Mutational analysis of a nanobody designed against D-alanine--poly(phosphoribitol) ligase subunit 2

The target is bacterial D-alanine--poly(phosphoribitol) ligase subunit 2.

Target sequence: MTQLDRTYSQISEFVSRAFPLAKQREIGPDDSLFDNGIIDSMGTLEVIQFLEDEFGIEVSDEEMVDDHFESINRIARLVNSKLPDGLRDGQ

Starting nanobody, numbered sequentially rather than by an antibody scheme: QVQLQESGGGLVQAGGSLRLSCAASGSSLSTYNMGWYRQAPGKQRELVAVILTKYIGYADSVKGRFTISRDNAKNTVYLQMDSLRPEDTAVYYCNAVNRGPDYEEYWGQGTQVTVSS

Co-folded model of the target and the binder:
């Protein structure tokens, strides 16, 4: 199981638990979290807090306003891009 | 199980200041993500400010003028509003969210802020 797969799984589990509509609507990896009403602006900050706590990364102000949080896959790619190269590539 | 009570609203002249309070009963706010929202007549409710465990965030329209803070000993969240403008006129609502295993979300009844020119 690659690090990206582990990253995706951790984010997906959090979103399903923390935002009940995500599980109810069976949100897939590329489905829009905003268009499906899963996450709003406060929810985006809560996701960011989870990511920094869980993965030990920092999300910049510029990254917070980008499309990085549109879907679970996009969030996973953002996180993976911030992990050390060996973790990101070697698994 | 959590009840939120806003206070501190009122009428103020443009350029003035107000401090809103959101006092909680029923449970400690220390584990909740807290926010202030506002709704002007004919408009949708919009986020103004949030205070999480690690983060504070502001809407662009209020950055530099508004400050959110938390006093866990008093179980209260504040919104200090400085340099008020007529477009800040709205009902302001306090919100508390816990996204743990048992999702919880609570809203206050709102407090009116009116900024006259």
């Amino acid at each position: 199981m690659t690090q990206l797969d582990r990253t995706y799984s951790q984010i997906s589990e959090f979103v399903s638990r923390a935002f009940p509509l995500a599980k109810q609507r069976e949100i897939g990896p590329d489905d829009s979290l905003f268009d499906n009403g899963i996450i709003d602006s406060m929810g985006t900050l809560e996701v960011i807090q989870f990511l920094e706590d869980e993965f030990g990364i920092e999300v910049s102000d510029e990254e917070m306003v980008d499309d990085h949080f549109e879907s679970i896959n996009r969030i996973a790619r953002l996180v993976n891009s911030k992990l050390p190269d060996g973790l990101r590539d070697g698994q | 199980q959590v009840q939120l009570q806003e206070s501190g609203g009122g009428l103020v002249q443009a350029g003035g200041s107000l401090r809103l309070s959101c006092a909680a009963s029923g449970s400690s706010l220390s584990t909740y993500n807290m926010g202030w929202y506002r709704q002007a007549p004919g408009k949708q409710r919009e986020l103004v400010a949030v205070i999480l465990t690690k983060y504070i965030g502001y809407a662009d329209s209020v950055k530099g003028r508004f400050t959110i803070s938390r006093d866990n000993a008093k179980n209260t969240v504040y919104l200090q509003m400085d340099s008020l403008r007529p477009e800040d006129t709205a009902v302001y609502y306090c919100n508390a969210v816990n996204r743990g295993p048992d999702y919880e979300e609570y809203w206050g009844q709102g407090t009116q802020v009116t900024v006259s020119s």

All structures and binding effects described here are computed, not measured.

Mutant 1. The Thr31→Asn/Asn98→Phe variant looks, in the prediction, like a worse binder than the starting design. Neither Thr31 in CDR1 nor Asn98 in CDR3 steadily touches the target, and the mutant has no reliable pose, so contacts do not explain the decline. The starting design remains the current lead.

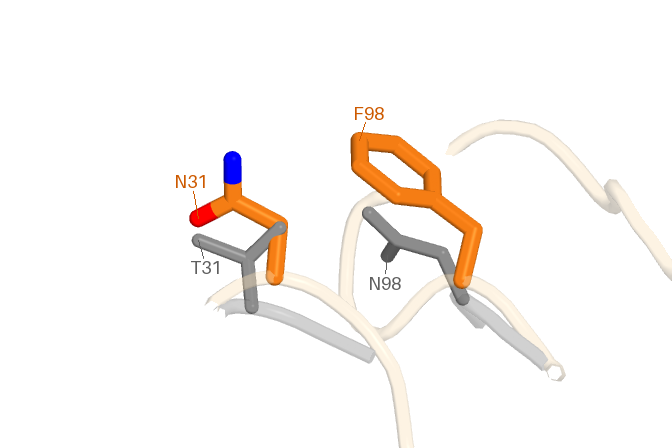
Thr31→Asn/Asn98→Phe laid onto the earlier pose, with old side chains gray and new ones orange; target residues, blue in the close-ups, are too distant to appear. These views use one predicted model apiece and draw its polar contacts as dashes; the description keeps to bonds found in a majority of the models.

Mutant 2. Predicted binding after Thr53→Ser/Ile56→Thr, both in CDR2, is about the same. Ser53 keeps the backbone hydrogen bond to target Gln49 and adds one through its side chain, without evident benefit. Position 56 makes no steady contact with either residue. Neither mutation is kept.

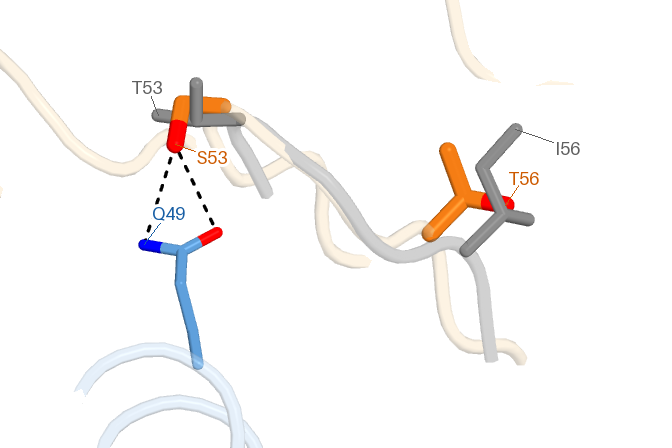
Thr53→Ser/Ile56→Thr with target Gln49.

Mutant 3. The Thr31→Asn/Arg99→Tyr variant is predicted to engage the target more strongly than the current lead. Arg99 in CDR3 lies against target Ala18, Phe19 and Glu46, forming a salt bridge with the last. Tyr99 gives up that bridge and rests on target Phe14, Ala18 and Phe50, a nonpolar patch well suited to an aromatic ring. Position 31 still makes no steady contact, so the ring is the likelier cause, although it is not tested alone. Both mutations are carried forward.

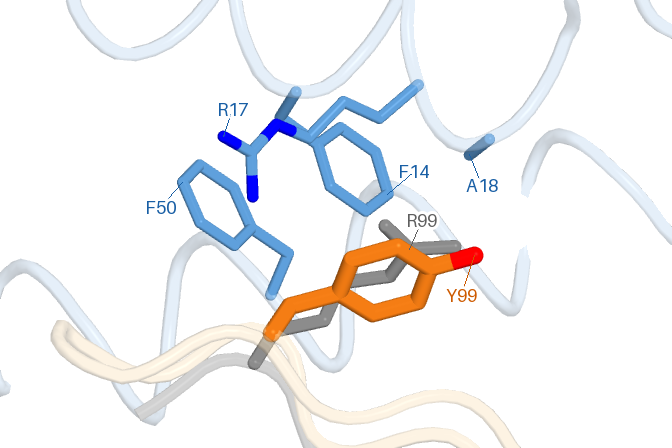
Arg99→Tyr with target Phe14, Arg17, Ala18 and Phe50, the old binder laid onto the new pose.

Mutant 4. In the presence of Asn98→Arg/Tyr99→Arg, modelled binding appears greatly diminished. The mutant gives up the ring that covers target Phe14, Ala18 and Phe50 and cannot be placed with confidence. Since the starting design docks with Arg99, the change at the otherwise noncontacting position 98 may also contribute, perhaps by disturbing CDR3. The current lead stands.

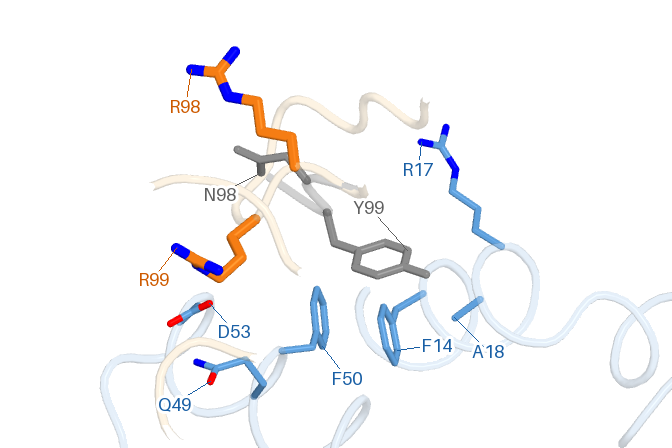
Asn98→Arg/Tyr99→Arg laid onto the earlier pose, with target Phe14, Arg17, Ala18, Gln49, Phe50 and Asp53.

Mutant 5. The expected effect of Asn33→Ser/Tyr99→Gly is that binding gets much weaker. No dependable pose emerges. Asn33 in CDR1 only grazes target Gln49 in the current lead, whereas glycine at 99 leaves no side chain to cover the nonpolar patch, plausibly the larger loss. Both mutations are discarded.

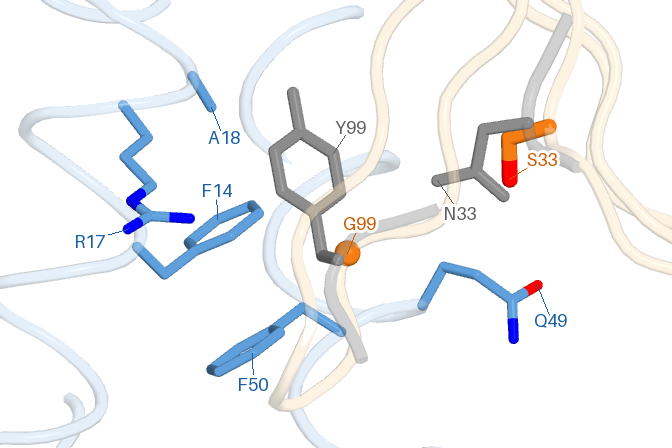
Asn33→Ser/Tyr99→Gly laid onto the earlier pose, with target Phe14, Arg17, Ala18, Gln49 and Phe50.

Mutant 6. The Gly100→Thr/Asp102→Ser variant is modelled as a far better binder than the current lead. Gly100 in CDR3 has no steady contact, but Thr100 sits against target Asp53 and hydrogen-bonds to Glu54, as suits a small hydroxyl side chain beside carboxylates. Position 102 stays off the interface, though removing its negative charge may help near an acidic target. The two effects cannot be separated, and both mutations join the current lead.

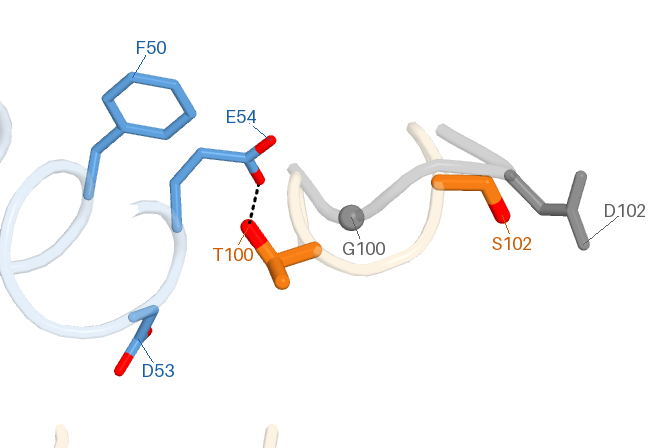
Gly100→Thr/Asp102→Ser with target Phe50, Asp53 and Glu54.

Mutant 7. Computed binding after Gly57→Ile/Tyr103→Glu is much weaker. Gly57 in CDR2 brushes target Met42 and Leu45, while Tyr103 in CDR3 lies against target Arg17. Glutamate could in principle pair with that arginine, but the mutant finds no convincing pose. Crowding at 57 or loss of the ring at 103 could be responsible. The current lead is unchanged.

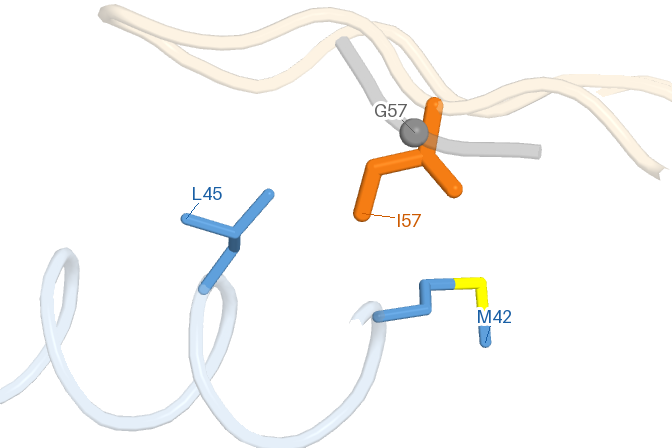
Gly57→Ile with target Met42 and Leu45.

Mutant 8. The Asn31→Gly/Thr53→Gly variant is expected to engage the target far less strongly than the current lead. Its placement is uncertain. Asn31 has no steady contact, and Thr53 bonds to target Gln49 through the backbone, which glycine retains, so lost side-chain contacts are no explanation. The glycines may instead make CDR1 and CDR2 too flexible. Neither is kept.

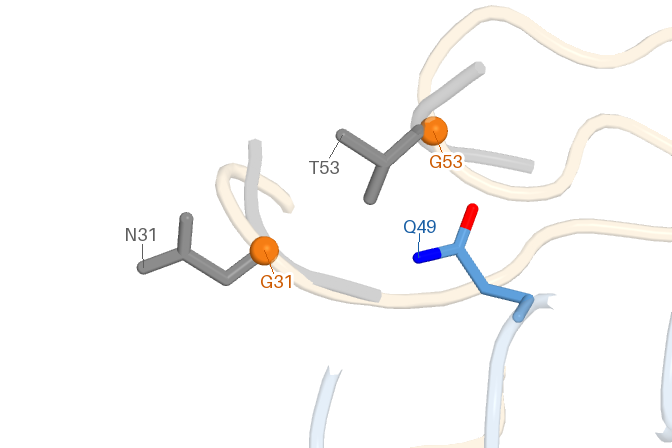
Asn31→Gly/Thr53→Gly laid onto the earlier pose, with target Gln49.

Mutant 9. In the presence of Leu52→Met/Ala59→Leu, predicted binding appears enhanced. Leu52 in CDR2 contacts target Leu45 and Gln49 in the current lead, and Met52 touches Glu46 as well. Leu59, like the alanine before it, only skims target Met42. Nearby, binder Thr53 gains a side-chain hydrogen bond to target Gln49, and binder Tyr55 now packs against target Glu52. The flexible methionine may let CDR2 settle more closely on this helix, though Leu59 could contribute. This mutant becomes the current lead.

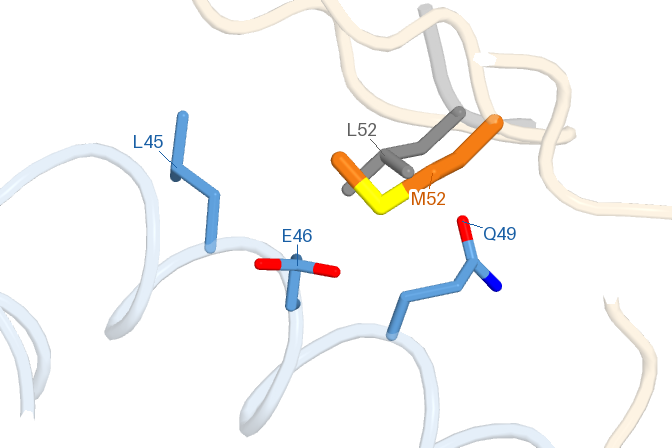
Leu52→Met with target Leu45, Glu46 and Gln49.

Mutant 10. The predicted effect of Met52→Leu/Thr100→Gly is that binding gets much weaker. Leu52 here touches the same target residues as Met52, so reaching Glu46 is not special to methionine. Gly100 loses the contacts with target Asp53 and Glu54 and merely grazes Arg17. The two CDR2 contacts gained in mutant 9 disappear, as does the packing of binder Tyr99 on target Phe50. Both loops seem to loosen, and neither reversion is kept.

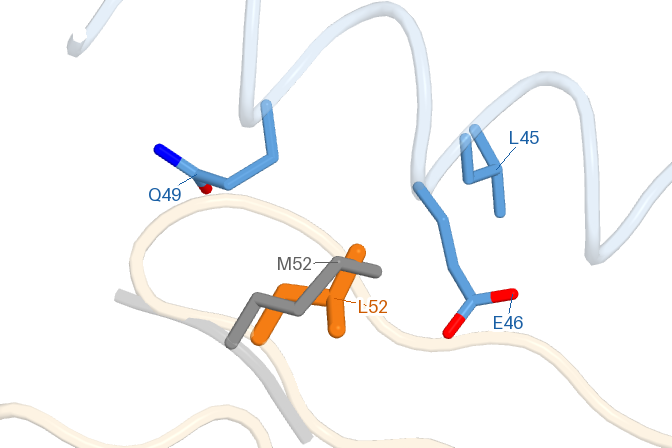
Met52→Leu with target Leu45, Glu46 and Gln49.

Mutant 11. The Asn33→Thr/Gly57→Arg variant looks, by computation, like a far worse binder than the current lead. It yields no trustworthy pose. Asn33 has only a marginal contact with target Gln49, and Gly57 with target Met42 and Leu45. As with isoleucine in mutant 7, a large side chain at 57 may lack room, but the change at 33 could also matter. The current lead is retained.

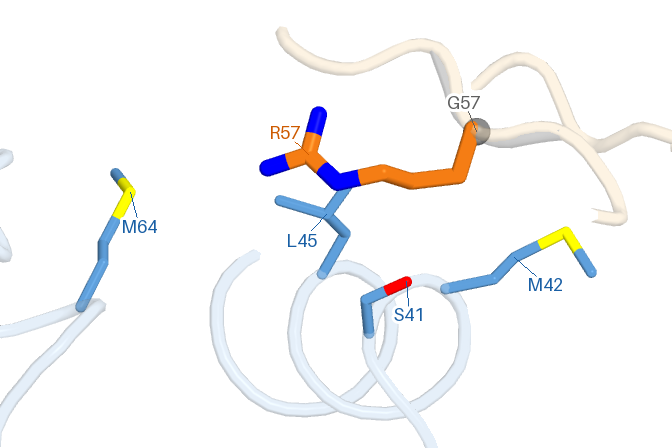
Gly57→Arg laid onto the earlier pose, with target Ser41, Met42, Leu45 and Met64.

Mutant 12. Modelled binding after Tyr99→Phe/Tyr103→Leu is much weaker. No reliable complex is obtained. Phenylalanine should still suit target Phe14, Ala18 and Phe50, whereas leucine lacks the flat face that Tyr103 offers target Arg17. This suggests a cost at 103, without excluding a role for the Tyr99 hydroxyl. Both tyrosines stay.

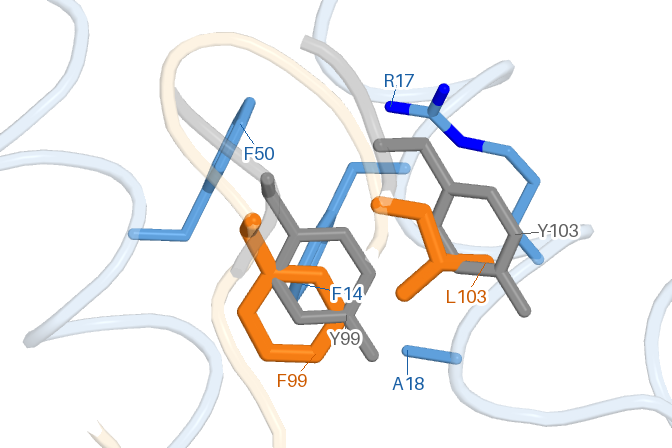
Tyr99→Phe/Tyr103→Leu with target Phe14, Arg17, Ala18 and Phe50.

Mutant 13. The Leu59→Pro/Tyr103→Phe variant is computed to engage the target far less strongly than the current lead. Phe103 still lies against target Arg17, and Pro59 contacts target Met42 more fully than Leu59 does. The only contact lost is the packing of binder Tyr55 on target Glu52, which seems too little to explain so large a drop. Proline may strain the backbone, or the hydroxyl at 103 may matter. The mutant is set aside.

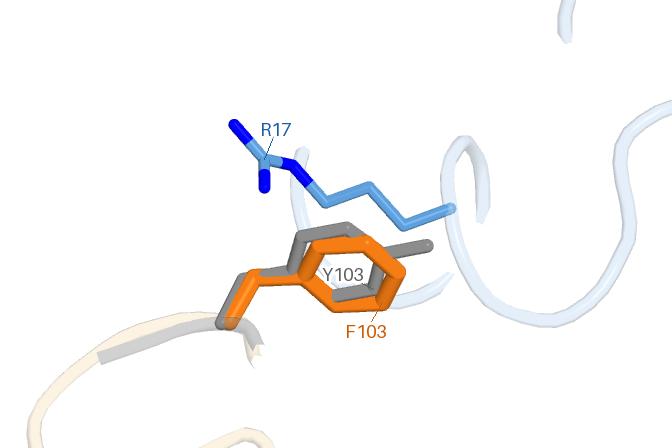
Tyr103→Phe with target Arg17.

Mutant 14. In the presence of Lys54→Arg/Tyr55→Ile, computed binding appears sharply diminished. In the current lead, Lys54 in CDR2 forms a backbone hydrogen bond to target Gln49 and a salt bridge with Glu52. Tyr55 spreads over target Leu45, Ile48, Gln49, Glu52 and Met64 and hydrogen-bonds to Glu52. The mutant has no well-defined pose. Arginine preserves the charge, but isoleucine supplies neither the ring nor the hydroxyl and is the likelier cause. Neither mutation is adopted.

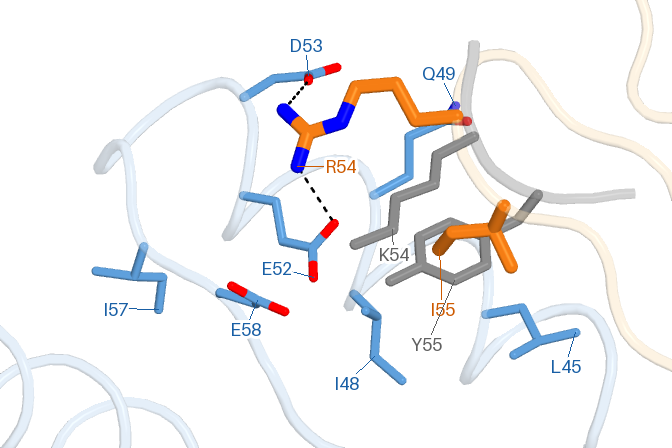
Lys54→Arg/Tyr55→Ile with target Leu45, Ile48, Gln49, Glu52, Asp53, Ile57 and Glu58.

Mutant 15. The likely effect of Ile56→Ala/Tyr99→Arg is that predicted binding gets much weaker. The mutant does not dock convincingly. Ile56 only brushes target Leu45, though it may help support CDR2. Arginine again displaces the ring from target Phe14, Ala18 and Phe50, which probably accounts for part of the loss. The current lead stands.

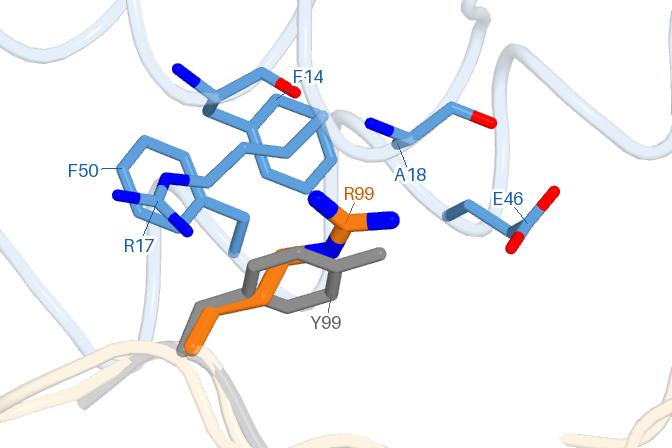
Tyr99→Arg laid onto the earlier pose, with target Phe14, Arg17, Ala18, Glu46 and Phe50.

Mutant 16. The Met52→Leu/Tyr99→Arg variant is predicted to be a far worse binder than the current lead. Leu52 keeps the contacts of Met52, but the pose shifts. Arg99 leaves target Phe14 and Phe50 to lie against Ala18, Phe19 and Glu46, restoring the Glu46 salt bridge and hydrogen-bonding with Arg17 and Ala18. Binder Lys54 gains a salt bridge with target Asp53, and binder Tyr103 reaches target Pro20. However, Thr100 loses target Asp53 and Glu54, and Thr53 loses its side-chain bond to Gln49, as in the other Met52→Leu mutant. The new polar contacts apparently do not compensate, and the mutations are not kept.

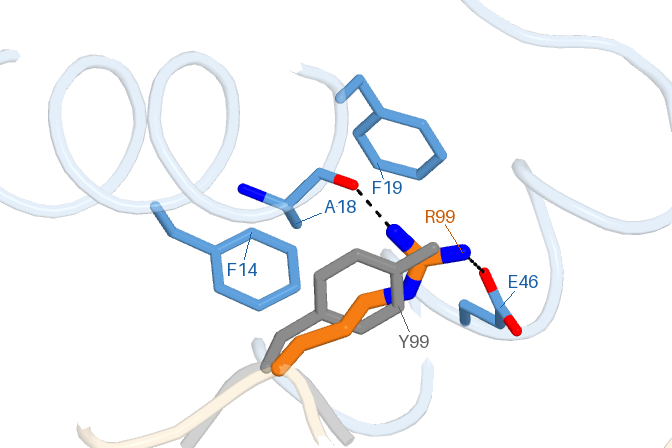
Tyr99→Arg with target Phe14, Ala18, Phe19 and Glu46, the old binder laid onto the new pose.

The best design overall is mutant 9, which carries Thr31→Asn/Leu52→Met/Ala59→Leu/Arg99→Tyr/Gly100→Thr/Asp102→Ser. It has a confidently modelled interface and is predicted to bind far better than the starting design.

Final sequence: QVQLQESGGGLVQAGGSLRLSCAASGSSLSNYNMGWYRQAPGKQRELVAVIMTKYIGYLDSVKGRFTISRDNAKNTVYLQMDSLRPEDTAVYYCNAVNYTPSYEEYWGQGTQVTVSS

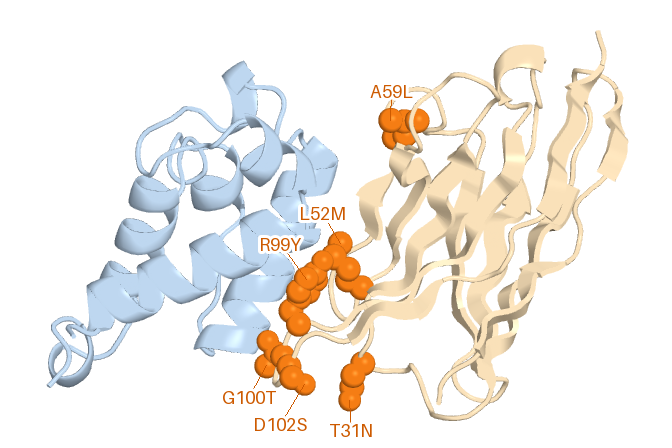
The final complex, with the target pale blue, the binder pale orange and side chains that differ from the start as orange spheres.

The predictions favor a binder that grips the target's helical surface with CDR2 and CDR3. In CDR2, they favor methionine at 52 over target Leu45, Glu46 and Gln49, a small hydroxyl residue at 53 bonding to Gln49, a positive charge at 54 beside Glu52, and tyrosine at 55 spanning Leu45, Ile48 and Met64 while bonding to Glu52. Binder Val50 and framework Leu47 provide nonpolar cover for target Met42. In CDR3, they favor tyrosine at 99 on target Phe14, Ala18 and Phe50, threonine at 100 beside Asp53 and Glu54, and tyrosine at 103 against Arg17.

The predictions disfavor replacing any of these tyrosines, notably trading the ring at 99 for a salt bridge. They also disfavor bulky residues at 57 or 98, proline at 59, and glycine at 53, 99 or 100. Because every mutation is tested alongside another, these preferences are inferences, firmest where they recur, as at position 99.